User: How does a nanobody grip a site that mixes exposed hydrophobic side chains, charged residues and the edge of a β-strand? The target is a DRBM domain-containing protein from Omphalotaceae.

Target sequence: MNPILPSPLISTISLSMDEFVHALNNLAQSRHLTVYYSDTHTGTQHAGVWLSIVYINGVEHGRGTGTSRKDAHAAAAKEALRVLELV

Starting nanobody: QVQLVESGGGVVQAGGSLRLSCAASGSTFRTQAMAWYRQAPGNVRRLVAAIRPTGGRANYEDSVRGRFTISRDNAENTVSLQMNSLKPEDTAIYYCNVLVPLRASRRADKSWGQGTQVTVSS

Computed backbone of the complex, before any changes:
Amino acid sequence: MNPILPSPLISTISLSMDEFVHALNNLAQSRHLTVYYSDTHTGTQHAGVWLSIVYINGVEHGRGTGTSRKDAHAAAAKEALRVLELV
Amino acid sequence: QVQLVESGGGVVQAGGSLRLSCAASGSTFRTQAMAWYRQAPGNVRRLVAAIRPTGGRANYEDSVRGRFTISRDNAENTVSLQMNSLKPEDTAIYYCNVLVPLRASRRADKSWGQGTQVTVSS
Repeated sequence: MNPILPSPLISTISLSMDEFVHALNNLAQSRHLTVYYSDTHTGTQHAGVWLSIVYINGVEHGRGTGTSRKDAHAAAAKEALRVLELV
Repeated sequence: QVQLVESGGGVVQAGGSLRLSCAASGSTFRTQAMAWYRQAPGNVRRLVAAIRPTGGRANYEDSVRGRFTISRDNAENTVSLQMNSLKPEDTAIYYCNVLVPLRASRRADKSWGQGTQVTVSS
């Protein structure tokens, strides 16, 4: 039993929205990947949409939207983790 | 070093189809998850689709899900991208490469091929 080496079969669909950003950051630290988010807000003064794009080693791996920057970050991180889960 | 040669691009009208091919050399192809990426004018390279080393399971970015299919032929060391229902926003240079591994890889993005241009006209 090796609890500190998670199975490569661990799926991201069980993670909550708050956990996606933390999981991607932890993966990046342990794998020496560079992670960068580009955040933009569009729309009216009191209504609008945040767009976040996450780049891993300079390549876009996900994007997401939300009514807050935090939610947009989580959506972008979720997409990146879903694709990276294959390895 | 894995050498990668993309082909199959061209000009097509919206709603059309193209099949891209990637010839990979190197004895470790079968042990690596592979991916297609694309770079539209004025943008950075973006992950489009990825496939496990043994084939079968694949993942796609949301904008191409249901329209694109990634596949691999480990006997021929090739990865393919079938692109259906093409839209003008699919216009880009398409590249294949290894997927960024869960383990650290400081050299993975240094081995890009020339890519293959896909242009979708309306």

Expert: It has to cover the hydrophobic groups while giving buried polar ones a partner. At the start, the binder's framework pairs backbones with target Glu60, while its CDR2 and CDR3 loops meet the helix running from Glu79 to Leu86. Numbering is sequential along each chain. All structures and outcomes here are computed, not measured.

User: What does mutating binder Ala50 to Tyr do?

Expert: The variant ranks far lower. Ala50, in CDR2, just grazes target Val83 and Leu86, and with Tyr no reliable complex emerges. The ring probably needs more room than the helix leaves.

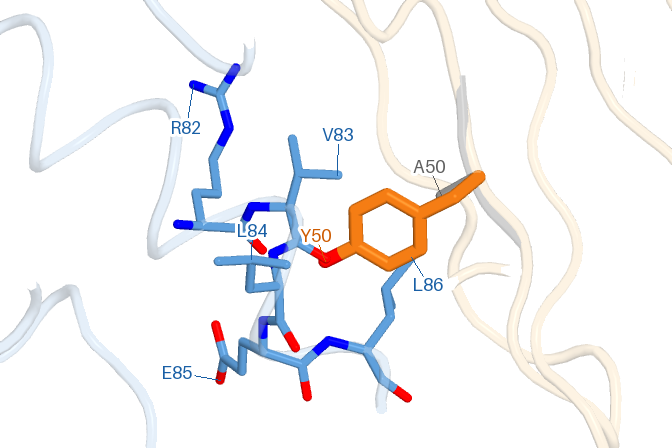
Ala50 to Tyr on the earlier pose near target Val83 and Leu86, with the old side chain gray, the new orange and the target blue. Each close-up shows one of several predicted models, with close polar atoms joined by dashes; only those that persist from model to model count as bonds in the text.

User: What about Asn59 to Leu with Ala104 to Gln?

Expert: The modelled interaction gets much weaker. Asn59, in CDR2, hydrogen-bonds to the backbone of target Arg82 and rests against Val83 and Leu86, while Ala104, in CDR3, skims target His32. Leu cannot make that bond, but the pose is uncertain and either mutation could be responsible.

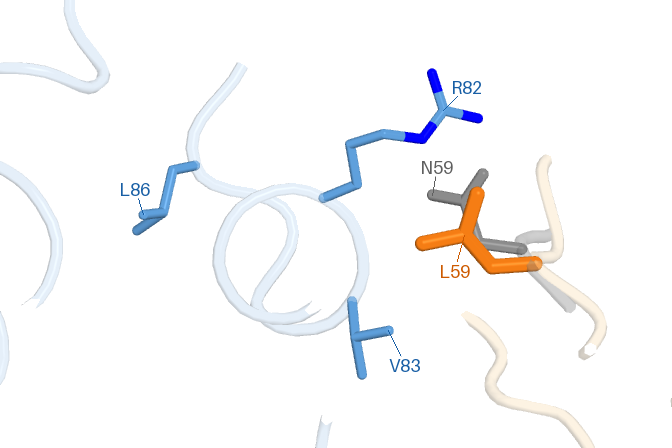
Asn59 to Leu beside target Arg82, Val83 and Leu86.

User: And Ala33 to Ile with Arg106 to Thr?

Expert: That pair is far inferior by the score, with no dependable pose. Binder Ala33, in CDR1, sits against target Val87, whereas Arg106, in CDR3, has no lasting contact. Crowding by the branched Ile is plausible but is not tested separately.

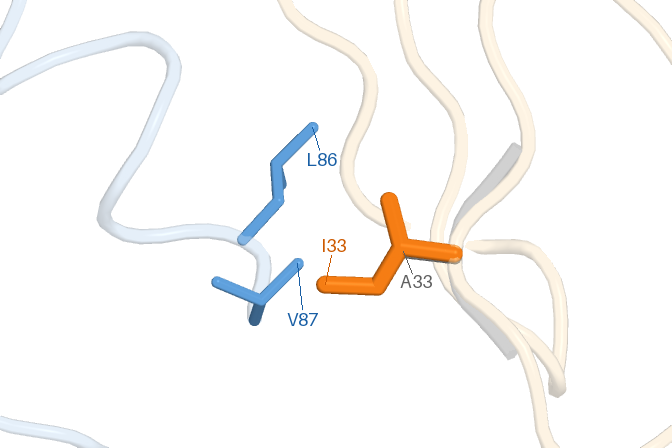
Ala33 to Ile on the earlier pose, near target Leu86 and Val87.

User: How does Ala50 to Leu fare alongside Leu102 to Ile?

Expert: It is expected to be a much weaker binder, and its placement is unresolved. Leu102, in CDR3, only brushes target Arg31. Like Tyr, Leu may be too large for position 50 beside target Val83 and Leu86, though the second mutation could contribute.

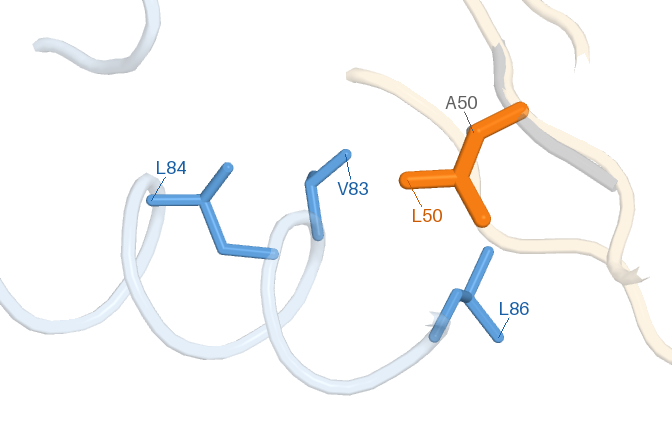
Ala50 to Leu on the earlier pose, near target Val83, Leu84 and Leu86.

User: What if Leu99 alone changes to Phe?

Expert: The ranking drops sharply. Leu99, in CDR3, nestles against target Val87, and the Phe variant finds no convincing arrangement. Both are hydrophobic, so shape probably matters here.

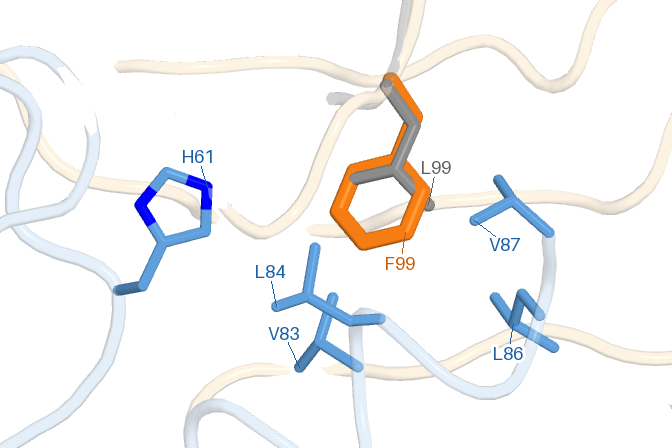
Leu99 to Phe on the earlier pose, near target Val83, Leu84 and Val87.

User: What comes of Arg57 to Ala with Ala104 to Pro?

Expert: This variant ranks higher and becomes the baseline. Binder Arg57, in CDR2, lies against target Leu86, which Ala only grazes. Pro104 skims target His32 as Ala did, and binder Asn59 loses its hydrogen bond to the Arg82 backbone. These contacts don't explain the gain. Pro may stiffen CDR3, but neither mutation is isolated.

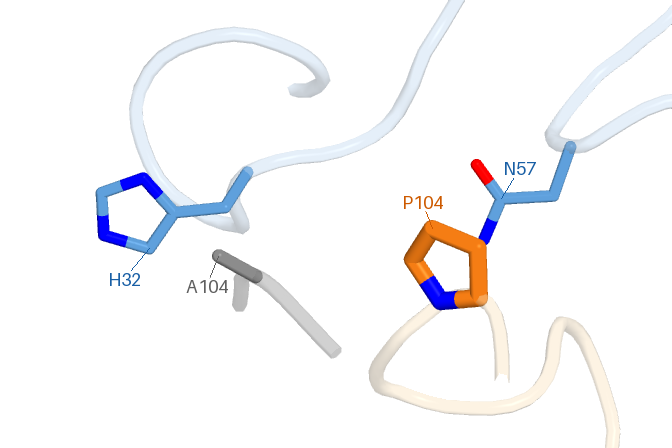
Ala104 to Pro near target His32 and Asn57, with the old binder laid onto the new pose.

User: From there, what about Asn59 to Asp with Leu102 to Tyr?

Expert: The modelled interaction gets much stronger, and both mutations join the baseline. Binder Asn59 leans on target Val83; Asp keeps that contact, adds packing against Arg82 and forms a salt bridge with it. Tyr102 gives up Leu's faint contacts with target Arg31 and Leu33 and gains no steady ones. The charge pair is the likelier cause, although the two mutations arrive together.

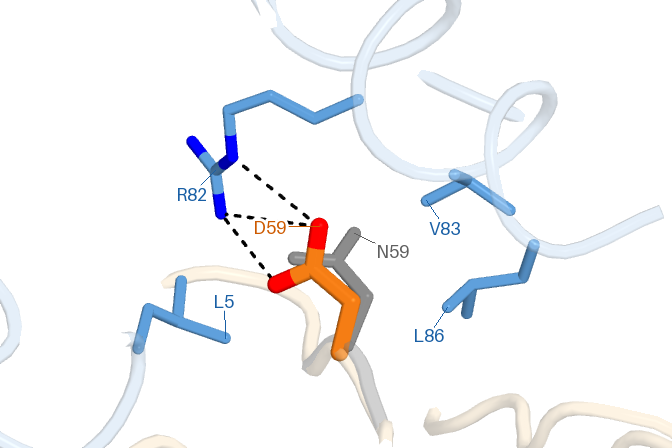
Asn59 to Asp near target Arg82 and Val83, with the old binder laid onto the new pose.

User: How does Pro53 to Ile compare?

Expert: It is far inferior by the score. Pro53, in CDR2, has only a glancing contact with target Leu86, yet the Ile variant cannot be placed with confidence. Proline restricts the backbone, so its role may be to shape the loop.

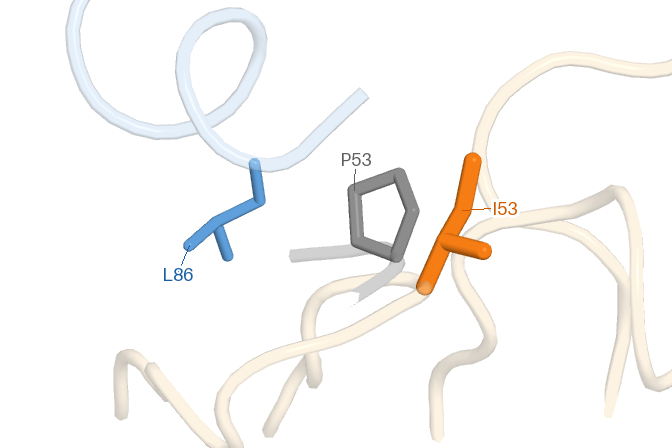
Pro53 to Ile beside target Leu86.

User: And Ile51 to Phe with Tyr102 to Ser?

Expert: A much weaker binder is predicted, with no settled pose. Ile51, in CDR2, scarcely reaches target Leu86, and Tyr102 has no steady partner, so the contacts explain little. Either change might disturb the binder's own loop packing.

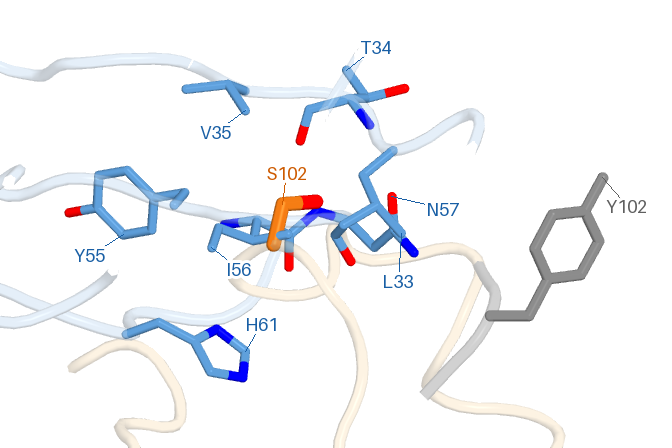
Tyr102 to Ser on the earlier pose, near target Leu33, Thr34 and Asn57.

User: What happens with Arg52 to Trp plus Pro53 to Ile?

Expert: This ranks far below the baseline and yields no trustworthy complex. Arg52, in CDR2, lightly touches target Glu85 and Leu86, and Pro53 grazes Leu86. Ile53 already causes a large drop alone, so little can be inferred about Trp.

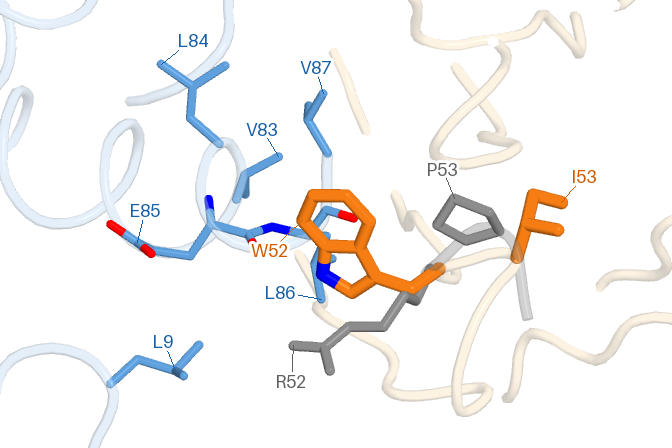
Arg52 to Trp and Pro53 to Ile on the earlier pose, near target Glu85 and Leu86.

User: Suppose Asp59 goes back to Asn, and Tyr102 to Pro?

Expert: The modelled interaction becomes much weaker. Binder Asn59 still meets target Val83, but offers Arg82 a hydrogen bond in place of the salt bridge and packing. Pro102 just reaches target Asn57. Elsewhere, binder Ala33 gains contact with target Val87, while binder Tyr37 loses its hydrogen bond and packing with target His61. This again suggests that negative charge suits position 59, though Pro102 may share the blame.

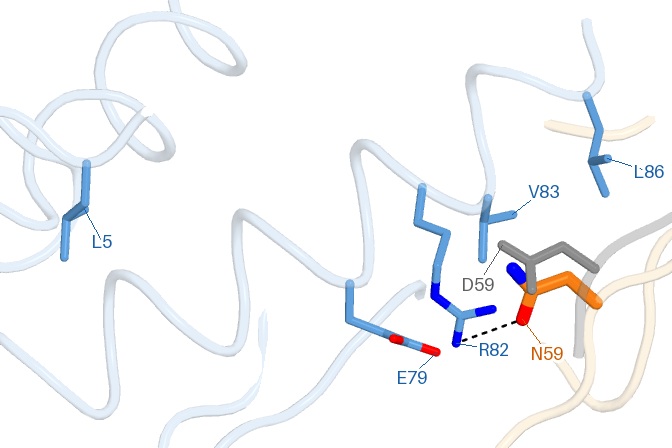
Asp59 to Asn beside target Arg82 and Val83.

User: What about Ala58 to Met with Pro101 to Ile?

Expert: By the score it is greatly inferior, and its pose is unclear. Ala58, in CDR2, skims target Leu86, and the backbone of Pro101, in CDR3, hydrogen-bonds to target Asn57. Ile might loosen that loop geometry, or Met might crowd the helix.

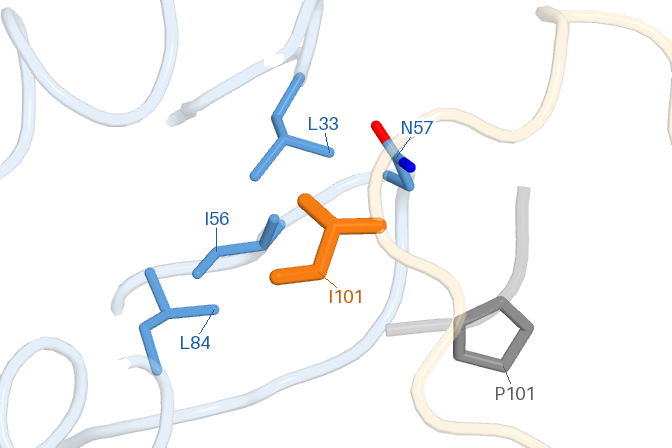
Pro101 to Ile on the earlier pose, near target Leu33, Ile56 and Asn57.

User: And Arg52 to Val with Arg103 to Phe?

Expert: The variant falls far down the ranking, without a well-defined complex. Arg52 is at the edge of target Glu85 and Leu86, and Arg103, in CDR3, brushes target Asn57. Hydrophobic replacements may suit these partly polar surroundings poorly, but such light contacts leave the cause open.

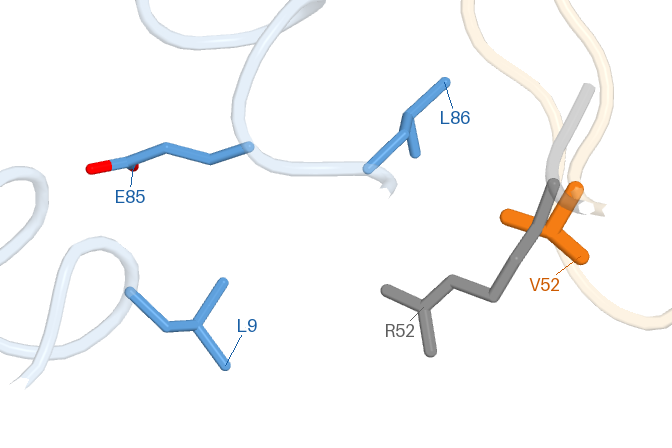
Arg52 to Val near target Glu85 and Leu86.

User: What does Leu99 to Gln do?

Expert: Expected binding is much weaker. In this baseline Leu99 presses against target Val83 and Val87, and with Gln no credible pose appears. An amide probably sits badly between these nonpolar groups. Together with the Phe result, this suggests a need for both hydrophobicity and a Leu-like shape.

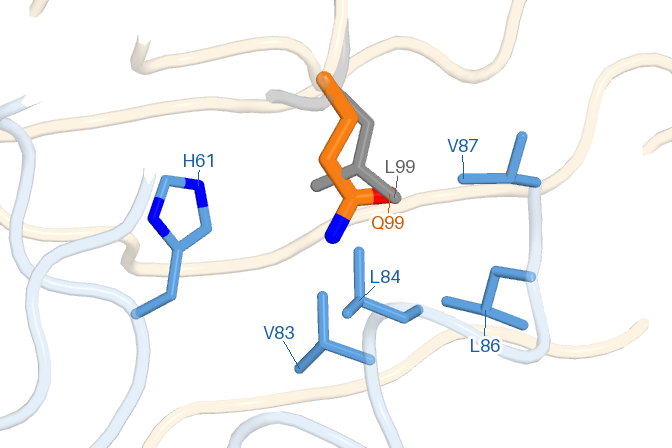
Leu99 to Gln on the earlier pose, near target Val83, Leu84 and Val87.

User: How about Ala50 to Phe with Ala58 to Phe?

Expert: It ranks much lower, and the model cannot settle on a placement. Both alanines graze target Leu86, and Ala50 also grazes Val83. Every larger residue tried at position 50 comes with a steep drop, which suggests limited space, though Phe58 may contribute here.

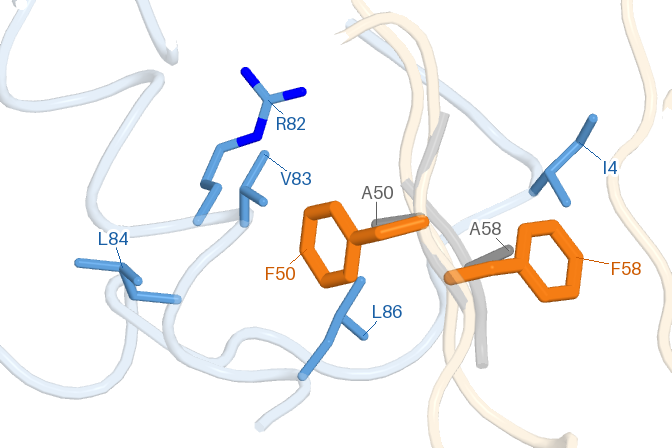
Ala50 to Phe and Ala58 to Phe on the earlier pose, near target Val83 and Leu86.

User: And Val100 to Pro?

Expert: The modelled interaction gets stronger, so this mutation is kept. Val100, in CDR3, contacts target Leu33, Ile56 and His61. Pro keeps Leu33 and trades the others for Leu84 and Val87. Binder Pro101 now rests on target Val59 and His61, and binder Ala33 on Val87, while binder Tyr37 loses its hydrogen bond and packing with His61. The rigid ring plausibly seats the loop better on this hydrophobic patch.

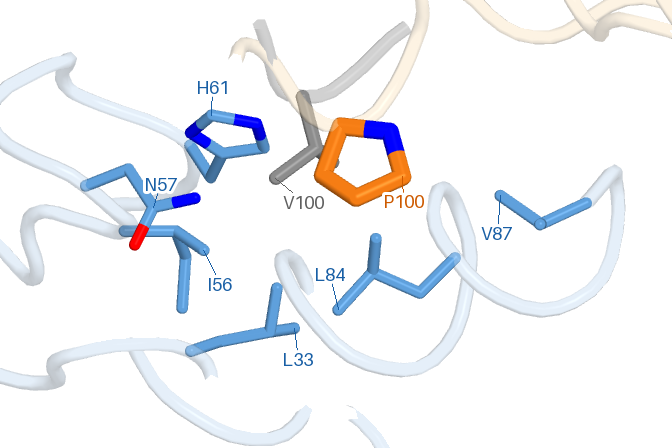
Val100 to Pro among target Leu33, Ile56, His61, Leu84 and Val87.

User: Which design is best overall?

Expert: The Pro100 variant, which ranks far above the start and has a confidently predicted interface. It carries Arg57 to Ala, Asn59 to Asp, Val100 to Pro, Leu102 to Tyr and Ala104 to Pro.

Final nanobody: QVQLVESGGGVVQAGGSLRLSCAASGSTFRTQAMAWYRQAPGNVRRLVAAIRPTGGAADYEDSVRGRFTISRDNAENTVSLQMNSLKPEDTAIYYCNVLPPYRPSRRADKSWGQGTQVTVSS

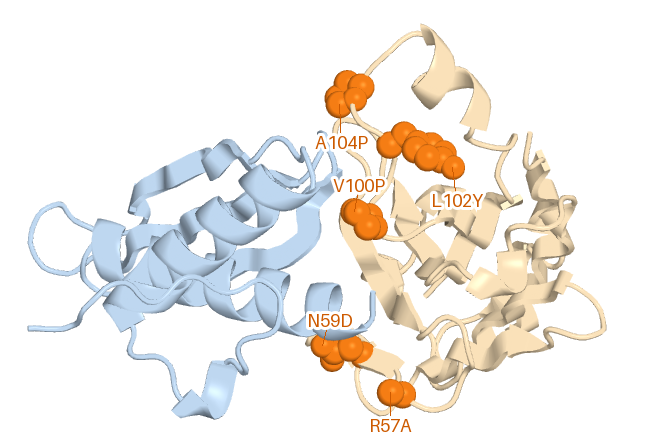
The final complex, with the target pale blue, the binder pale orange and side chains that differ from the start as orange spheres.

User: So what does this target want from a binder?

Expert: The predictions favor compact hydrophobic side chains on the patch formed by target Leu33, Val83, Leu84 and Val87, supplied by binder Leu99, Pro100 and Ala33. Binder Pro101 extends that cover to target Val59 and His61. They also appear to favor an acidic residue at binder position 59, facing target Arg82, though that change is never isolated.

The framework contacts persist from start to finish but are untested by mutation. Binder Arg45 and Leu47 pair backbones with target Glu60, Arg46 forms a salt bridge with it, and the Tyr60 backbone hydrogen-bonds to target Arg82.

The single mutations argue against bulk at binder position 50, an aromatic or polar replacement for Leu99, and Ile in place of Pro53. Near target Leu86, the predictions favor keeping CDR2's small residues and its proline, even where their contacts look slight.